# Fitting a nanobody to a UPF0201 protein

The surface this nanobody covers is a stretch of strands and adjoining loops on UPF0201 protein IBX40_06485, from Methanosarcinales. Nonpolar side chains, including a tryptophan, lie there among glutamates and arginines.

Target sequence: MITIEVSAPVNPTEDLSKVQAAIENIFIGLEFQFQEREGMKTRLVGSGNHESLIKLHELIRNRKILDTARTNIRLEENIVTFLLNKQAAIVGKVSFPPGDEPLGSIWVEIVAQSPDEAMKVVDWLAPPTEEGTPKFEIEL

Starting nanobody: QLQLVESGGGLVQAGGSMRLSCAASGSISLLAMGWHRQAPGKQRELVAAILGGETSYDDSVKGRFTISRDNTKNTVYLQMNSLKVEDTAVYYCARHGFAVFEPPYWGQGTQVTVSS

In silico complex, binder last:
Amino acid sequence: MITIEVSAPVNPTEDLSKVQAAIENIFIGLEFQFQEREGMKTRLVGSGNHESLIKLHELIRNRKILDTARTNIRLEENIVTFLLNKQAAIVGKVSFPPGDEPLGSIWVEIVAQSPDEAMKVVDWLAPPTEEGTPKFEIEL
Amino acid sequence: QLQLVESGGGLVQAGGSMRLSCAASGSISLLAMGWHRQAPGKQRELVAAILGGETSYDDSVKGRFTISRDNTKNTVYLQMNSLKVEDTAVYYCARHGFAVFEPPYWGQGTQVTVSS
Repeated sequence: MITIEVSAPVNPTEDLSKVQAAIENIFIGLEFQFQEREGMKTRLVGSGNHESLIKLHELIRNRKILDTARTNIRLEENIVTFLLNKQAAIVGKVSFPPGDEPLGSIWVEIVAQSPDEAMKVVDWLAPPTEEGTPKFEIEL
Repeated sequence: QLQLVESGGGLVQAGGSMRLSCAASGSISLLAMGWHRQAPGKQRELVAAILGGETSYDDSVKGRFTISRDNTKNTVYLQMNSLKVEDTAVYYCARHGFAVFEPPYWGQGTQVTVSS
């Protein structure tokens, strides 16, 4: 069973409900809580499972960004991580920034039970392509 | 599994300095990392945490300890200055779930002993 954590900073000038809506534009079925720690920005944290990723899976294909997603998704052992553009998510758009942004990014962490399962998640989200066409499609 | 190996501990005089290192088997750039410690007969406690460019410290070590990391070497550091006998503990490197302070992957620990 995989677990997912999706989080973003909530800066003092930002509306909490809009940050949550941005995350919910991309992910479904998350349970949210706040994290506050002295010295760090307040973060909104959503927790979920593989079903939470179904909308992201669809959005990557609808926007035809499989190659970009595969390049920006990192896999280390059983852990998959990537950033999403927080401002783009406000308008329902999936965009992979090259690094953290001025108001912060959406941080995504997927923990699988094994490196093989983590690779299946990466291949499911963003399979390798040939001339923009996925070489294969798998089911999770 | 991500593996974490701590080093740099040992015996030091009170008022002295010591730097701990935590080598990770893989990339840590998008991970929440931290140092914990466990003194004899006490529960393990969070000492310092780092996420992106942000750091957090337990009140007992603020101003004396500094957490940092080198993403190109996949290594997290804890610089400990003005050490006190009360800092004596086994120090553990940990990788945290980003937003949840669950027991994550732990290193073996490295002993720090501060003598008066």

The structures are models, and every effect on binding is an estimate that no experiment has checked. Residues are numbered sequentially along each chain, not by an antibody scheme. All three binding loops, CDR1, CDR2 and CDR3, touch the target. Each trial mutates the best design so far, called the current lead, and is compared with it.

## 1. S56D

What happens when CDR2's S56 becomes aspartate? The variant is predicted to bind worse. Serine rests against target R37 and M40 and hydrogen-bonds to the backbone of target E38. The variant cannot be placed reliably, so repulsion from E38 is only a plausible cause.

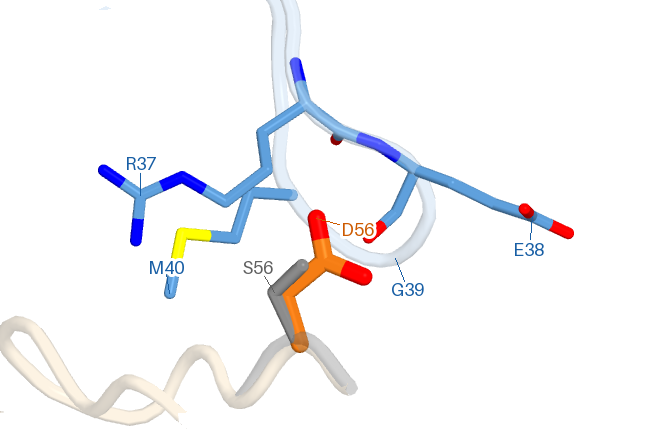
S56D laid onto the earlier pose near target R37, E38 and M40, with the old side chain gray, the new one orange and target residues blue. Dashes in these pictures mark polar contacts in a single prediction; the text goes by what most predictions agree on, which may be fewer bonds.

## 2. V100P

How does proline fare at CDR3's V100? Predicted binding is far worse. Valine only grazes target Q33 and Q35, so lost packing hardly explains why the variant has no dependable pose. Proline may restrict this loop to an unsuitable shape.

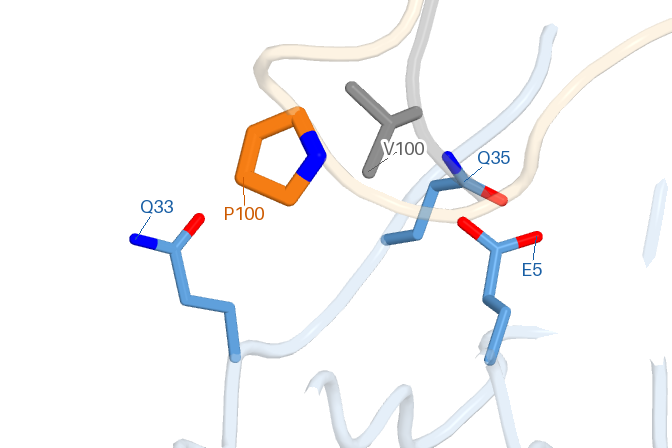
V100P with target E5, Q33 and Q35.

## 3. F101D

What if the neighboring F101 becomes aspartate? This variant is expected to bind far worse. The ring lies against target Q35 and R37, and without it no convincing arrangement emerges. A small, charged group may not replace that packing in the starting loop.

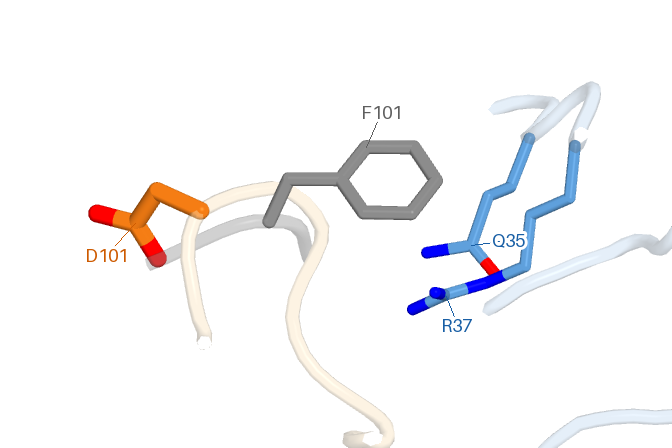
F101D with target Q35 and R37.

## 4. F98L

What does leucine do in place of CDR3's F98? It is predicted to bind better, and F98L enters the current lead. Phenylalanine touches target S7, whereas leucine fits against target E5, W107 and E109, keeping a backbone hydrogen bond to E5 and adding one to target Q35.

Binder L30, R95 and A99 also gain packing, though binder S27 loses its bond to target R74. The smaller, branched side chain probably sits more easily on these strands.

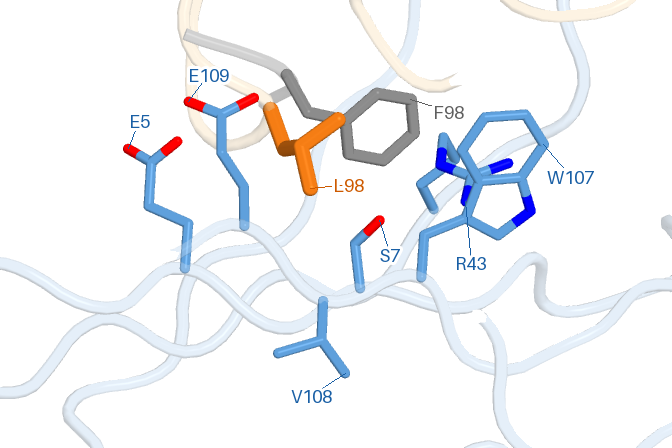
F98L among target E5, S7, W107 and E109.

## 5. V100P

With L98 in the binder, how does V100P fare? Modeled binding is again far worse. Valine still only brushes target Q33 and Q35, and the proline variant's position is uncertain. F98L alone evidently does not prepare CDR3 for proline.

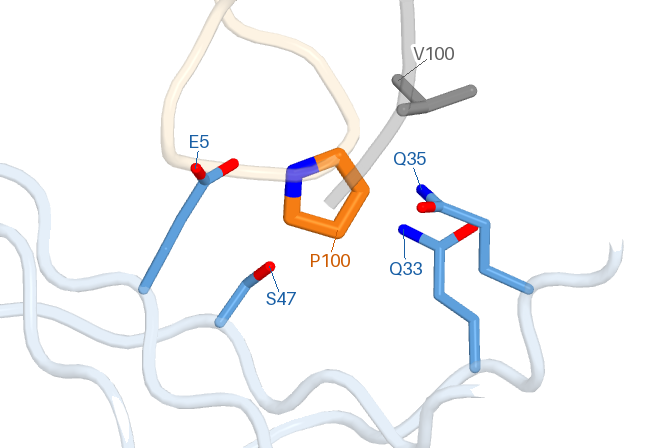
V100P laid onto the earlier pose near target E5, Q33 and Q35.

## 6. E54D

Does shortening CDR2's E54 to aspartate matter? Predicted binding is about the same, and the current lead keeps glutamate. Both acids contact target M40 and K41 and hydrogen-bond to the K41 backbone. Aspartate adds a salt bridge to K41, perhaps offset by binder A99 losing its bonds to target E5 and Q35.

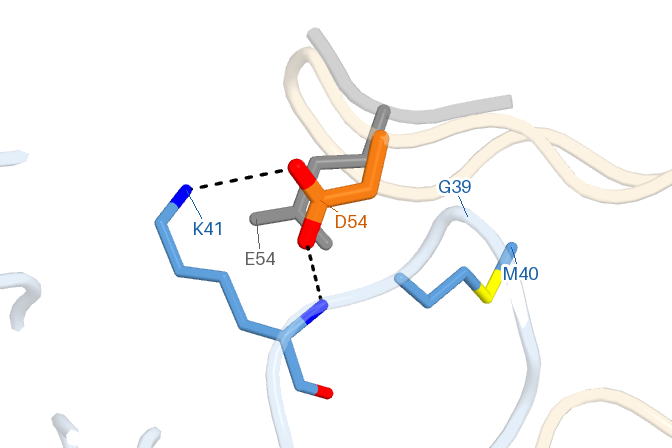
E54D beside target G39, M40 and K41.

## 7. E54Y

And tyrosine at the same position? E54Y is predicted to bind far worse, with no trustworthy placement. Either acid fits beside target M40 and K41, which suggests that this loop prefers a negative charge, a slimmer side chain, or both.

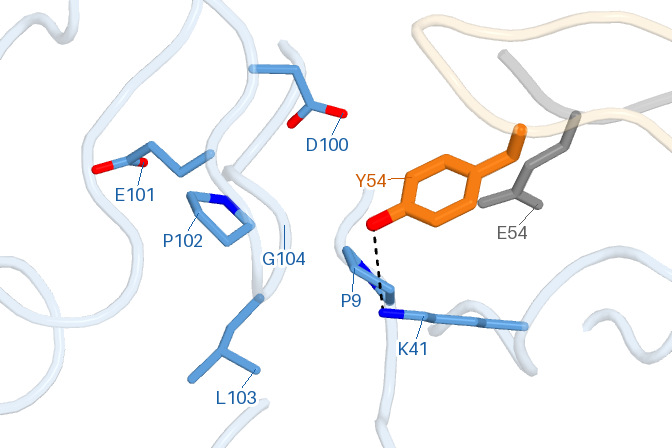
E54Y with target P9, K41 and D100 through G104.

## 8. F101D and E102S

What follows when CDR3 takes F101D and E102S together? The pair is predicted to bind better, and both join the current lead. Binder F101's packing against target R37 and M40 gives way to aspartate's light touch on target Q33. Binder E102 had no stable partner, but serine hydrogen-bonds to target E5. Binder V100 also gains packing and a backbone bond with target Q35, while binder A99 loses its own bond there.

Neither mutation can take sole credit. The contrast with trial 3 could reflect E102S, F98L or both.

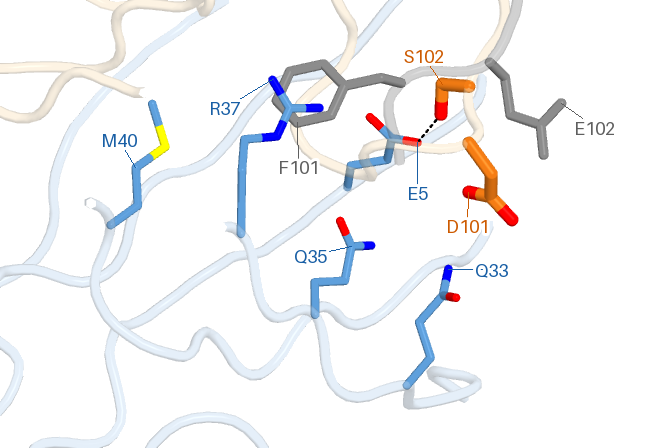
F101D and E102S with target E5, Q33, Q35, R37 and M40.

## 9. S29A

What comes of trimming CDR1's S29 to alanine? Computed binding is essentially unchanged, so serine stays. Its hydrogen bond to target R74 disappears, leaving alanine in faint contact with target R74 and W107. The bond may be worth little because water can replace it.

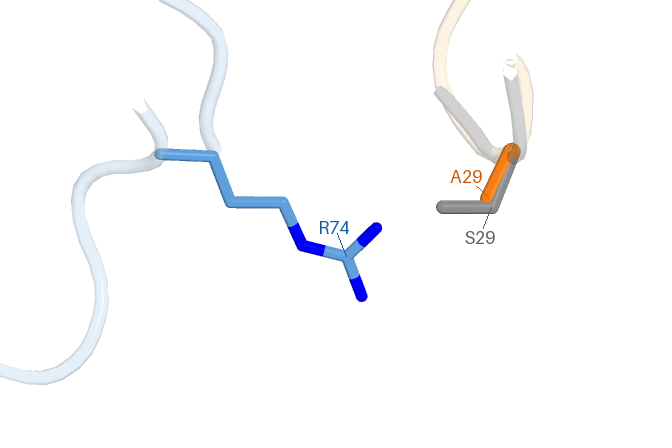
S29A beside target R74.

## 10. S27H and L98K

How do S27H in CDR1 and L98K in CDR3 fare together? The variant is expected to bind far worse, and its pose is unresolved. In the current lead, S27 meets target E76, while L98 nestles among target E5, S7, W107 and E109. Burying lysine's charge could be costly even near acids, but histidine may share the blame.

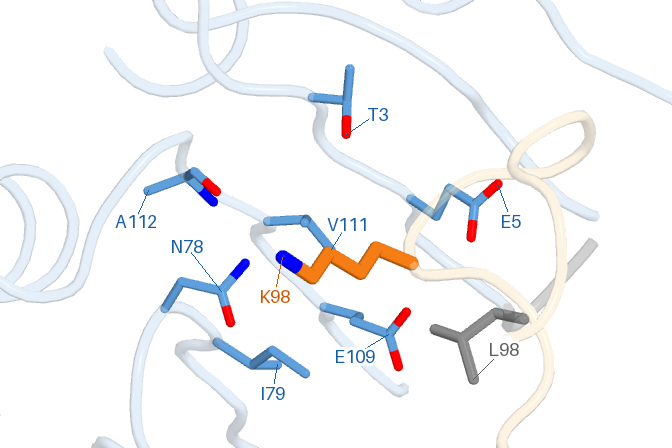
L98K laid onto the earlier pose near target E5, I79, E109 and V111.

## 11. L51D

What if aspartate replaces CDR2's L51? Predicted binding becomes far worse. Leucine lies against target R43 and W107, and the variant finds no reliable fit. Although aspartate could in principle pair with arginine, nonpolar contact seems more valuable here.

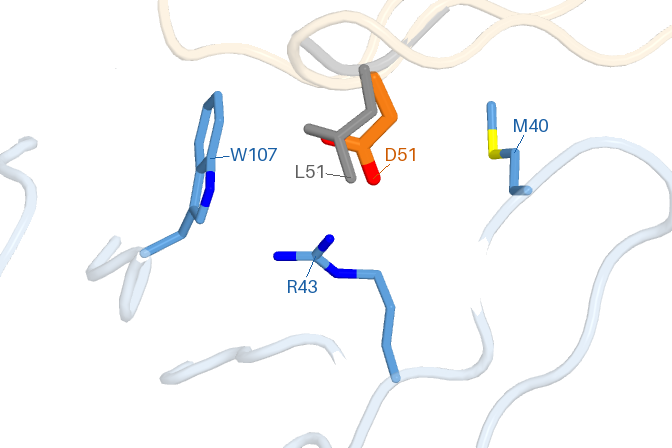
L51D laid onto the earlier pose near target M40, R43 and W107.

## 12. S27L

How does leucine compare with CDR1's S27? S27L is predicted to bind worse. Serine sits against target E76, whereas the larger leucine only skims target R74 and E76. This charged patch probably suits a small polar residue.

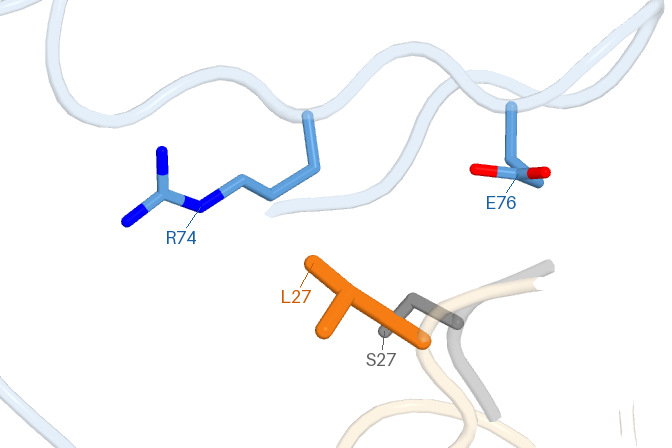
S27L beside target R74 and E76.

## 13. L30D

What does aspartate do at CDR1's L30? Modeled binding is worse, and the nanobody sits differently. Leucine contacts target R74, T81, F82, L83 and W107. Aspartate retains packing only with R74, makes a backbone hydrogen bond to T81 and approaches the negative target E76. Lost nonpolar contact and repulsion may both contribute.

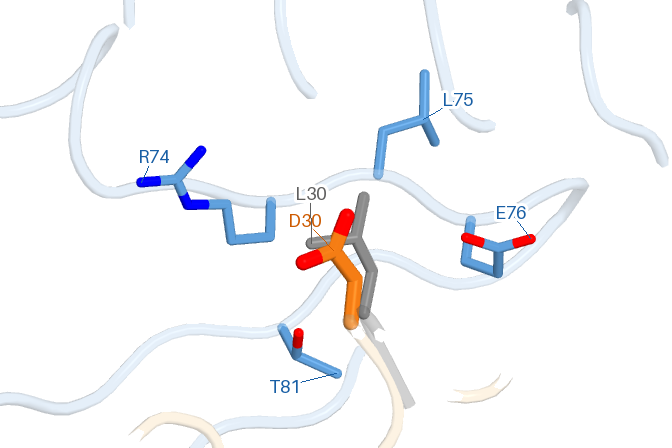
L30D near target R74, E76 and T81, with the old binder laid onto the new pose.

## 14. G97K and L98H

What is the effect of pairing G97K with L98H in CDR3? The prediction is far worse binding, without a credible pose. Glycine lightly touches target E5 and E109, beside leucine's seat on the strands. Lysine could crowd that spot, or histidine could be too polar for it; this trial cannot separate them.

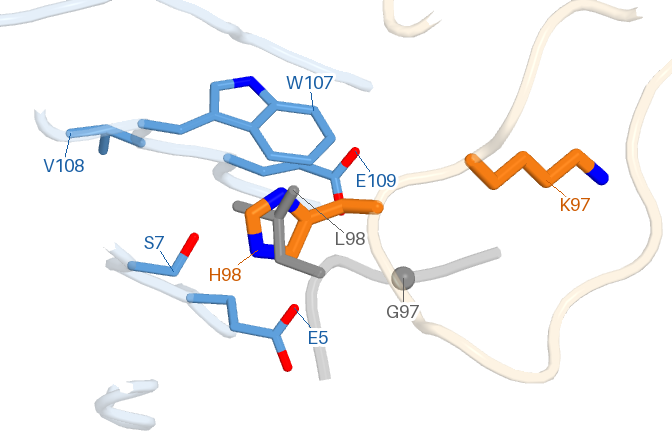
G97K and L98H with target E5, S7, W107 and E109.

## 15. V100P

How does V100P fare in a binder carrying L98, D101 and S102? Here it is predicted to bind better, and the current lead takes it. Valine's backbone hydrogen bond to target Q35 goes, but proline rests against both Q33 and Q35, and binder A99 regains packing with target E5.

Only F101D and E102S distinguish this variant from that of trial 5. They may favor a loop shape that proline's rigid ring can hold.

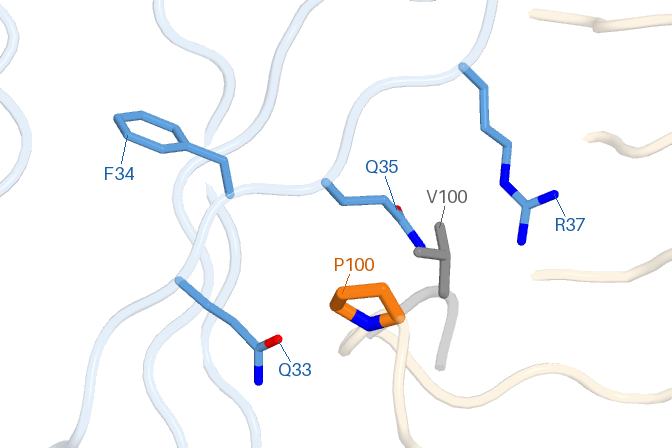
V100P with target Q33, F34, Q35 and R37.

## 16. G97N

What if CDR3's G97 becomes asparagine? The variant is expected to bind far worse, so glycine remains. Both residues make only glancing contact with target E5 and E109, but binder L98 loses its packing against target S7, W107 and E109 and meets target V45 instead. The added side chain seems to dislodge its neighbor.

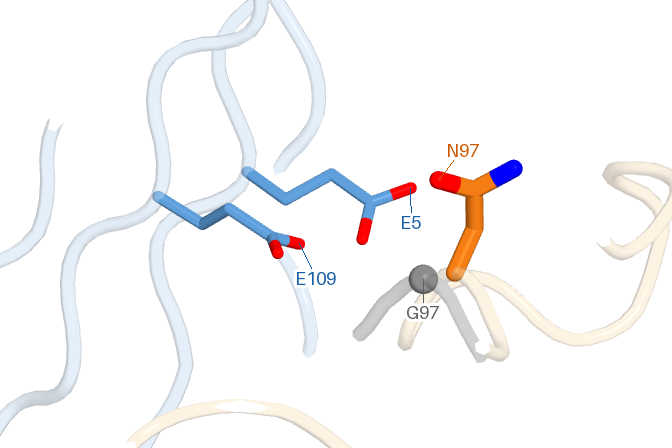
G97N beside target E5 and E109.

## What this target wants

The best design, from trial 15, carries F98L, V100P, F101D and E102S and is predicted to bind far better than the start, with a confidently modeled interface.

Its sequence: QLQLVESGGGLVQAGGSMRLSCAASGSISLLAMGWHRQAPGKQRELVAAILGGETSYDDSVKGRFTISRDNTKNTVYLQMNSLKVEDTAVYYCARHGLAPDSPPYWGQGTQVTVSS

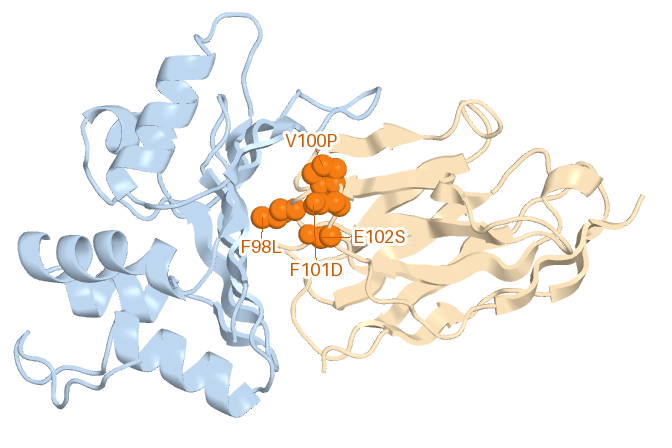
The whole final complex, with the target pale blue, the binder pale orange and side chains that differ from the start as orange spheres.

The predictions favor nonpolar side chains around target W107, supplied by binder L30, L51 and L98. Around them, they favor small polar residues at binder positions 27 and 56 and either acid at 54, while 29 accepts serine or alanine. Salt bridges from binder K62 to target E38 and binder R95 to target E109 appear in the model, though no trial tests them.

In CDR3, the favored combination is glycine at 97, P100 against target Q33 and Q35, and D101 and S102 hydrogen-bonded to target Q33 and E5, respectively. The predictions argue against charge at the leucine positions, aspartate at 56, and added bulk at 27, 54 or 97. They also caution against making V100P or F101D in isolation, since each appears in an improved design only alongside other CDR3 mutations.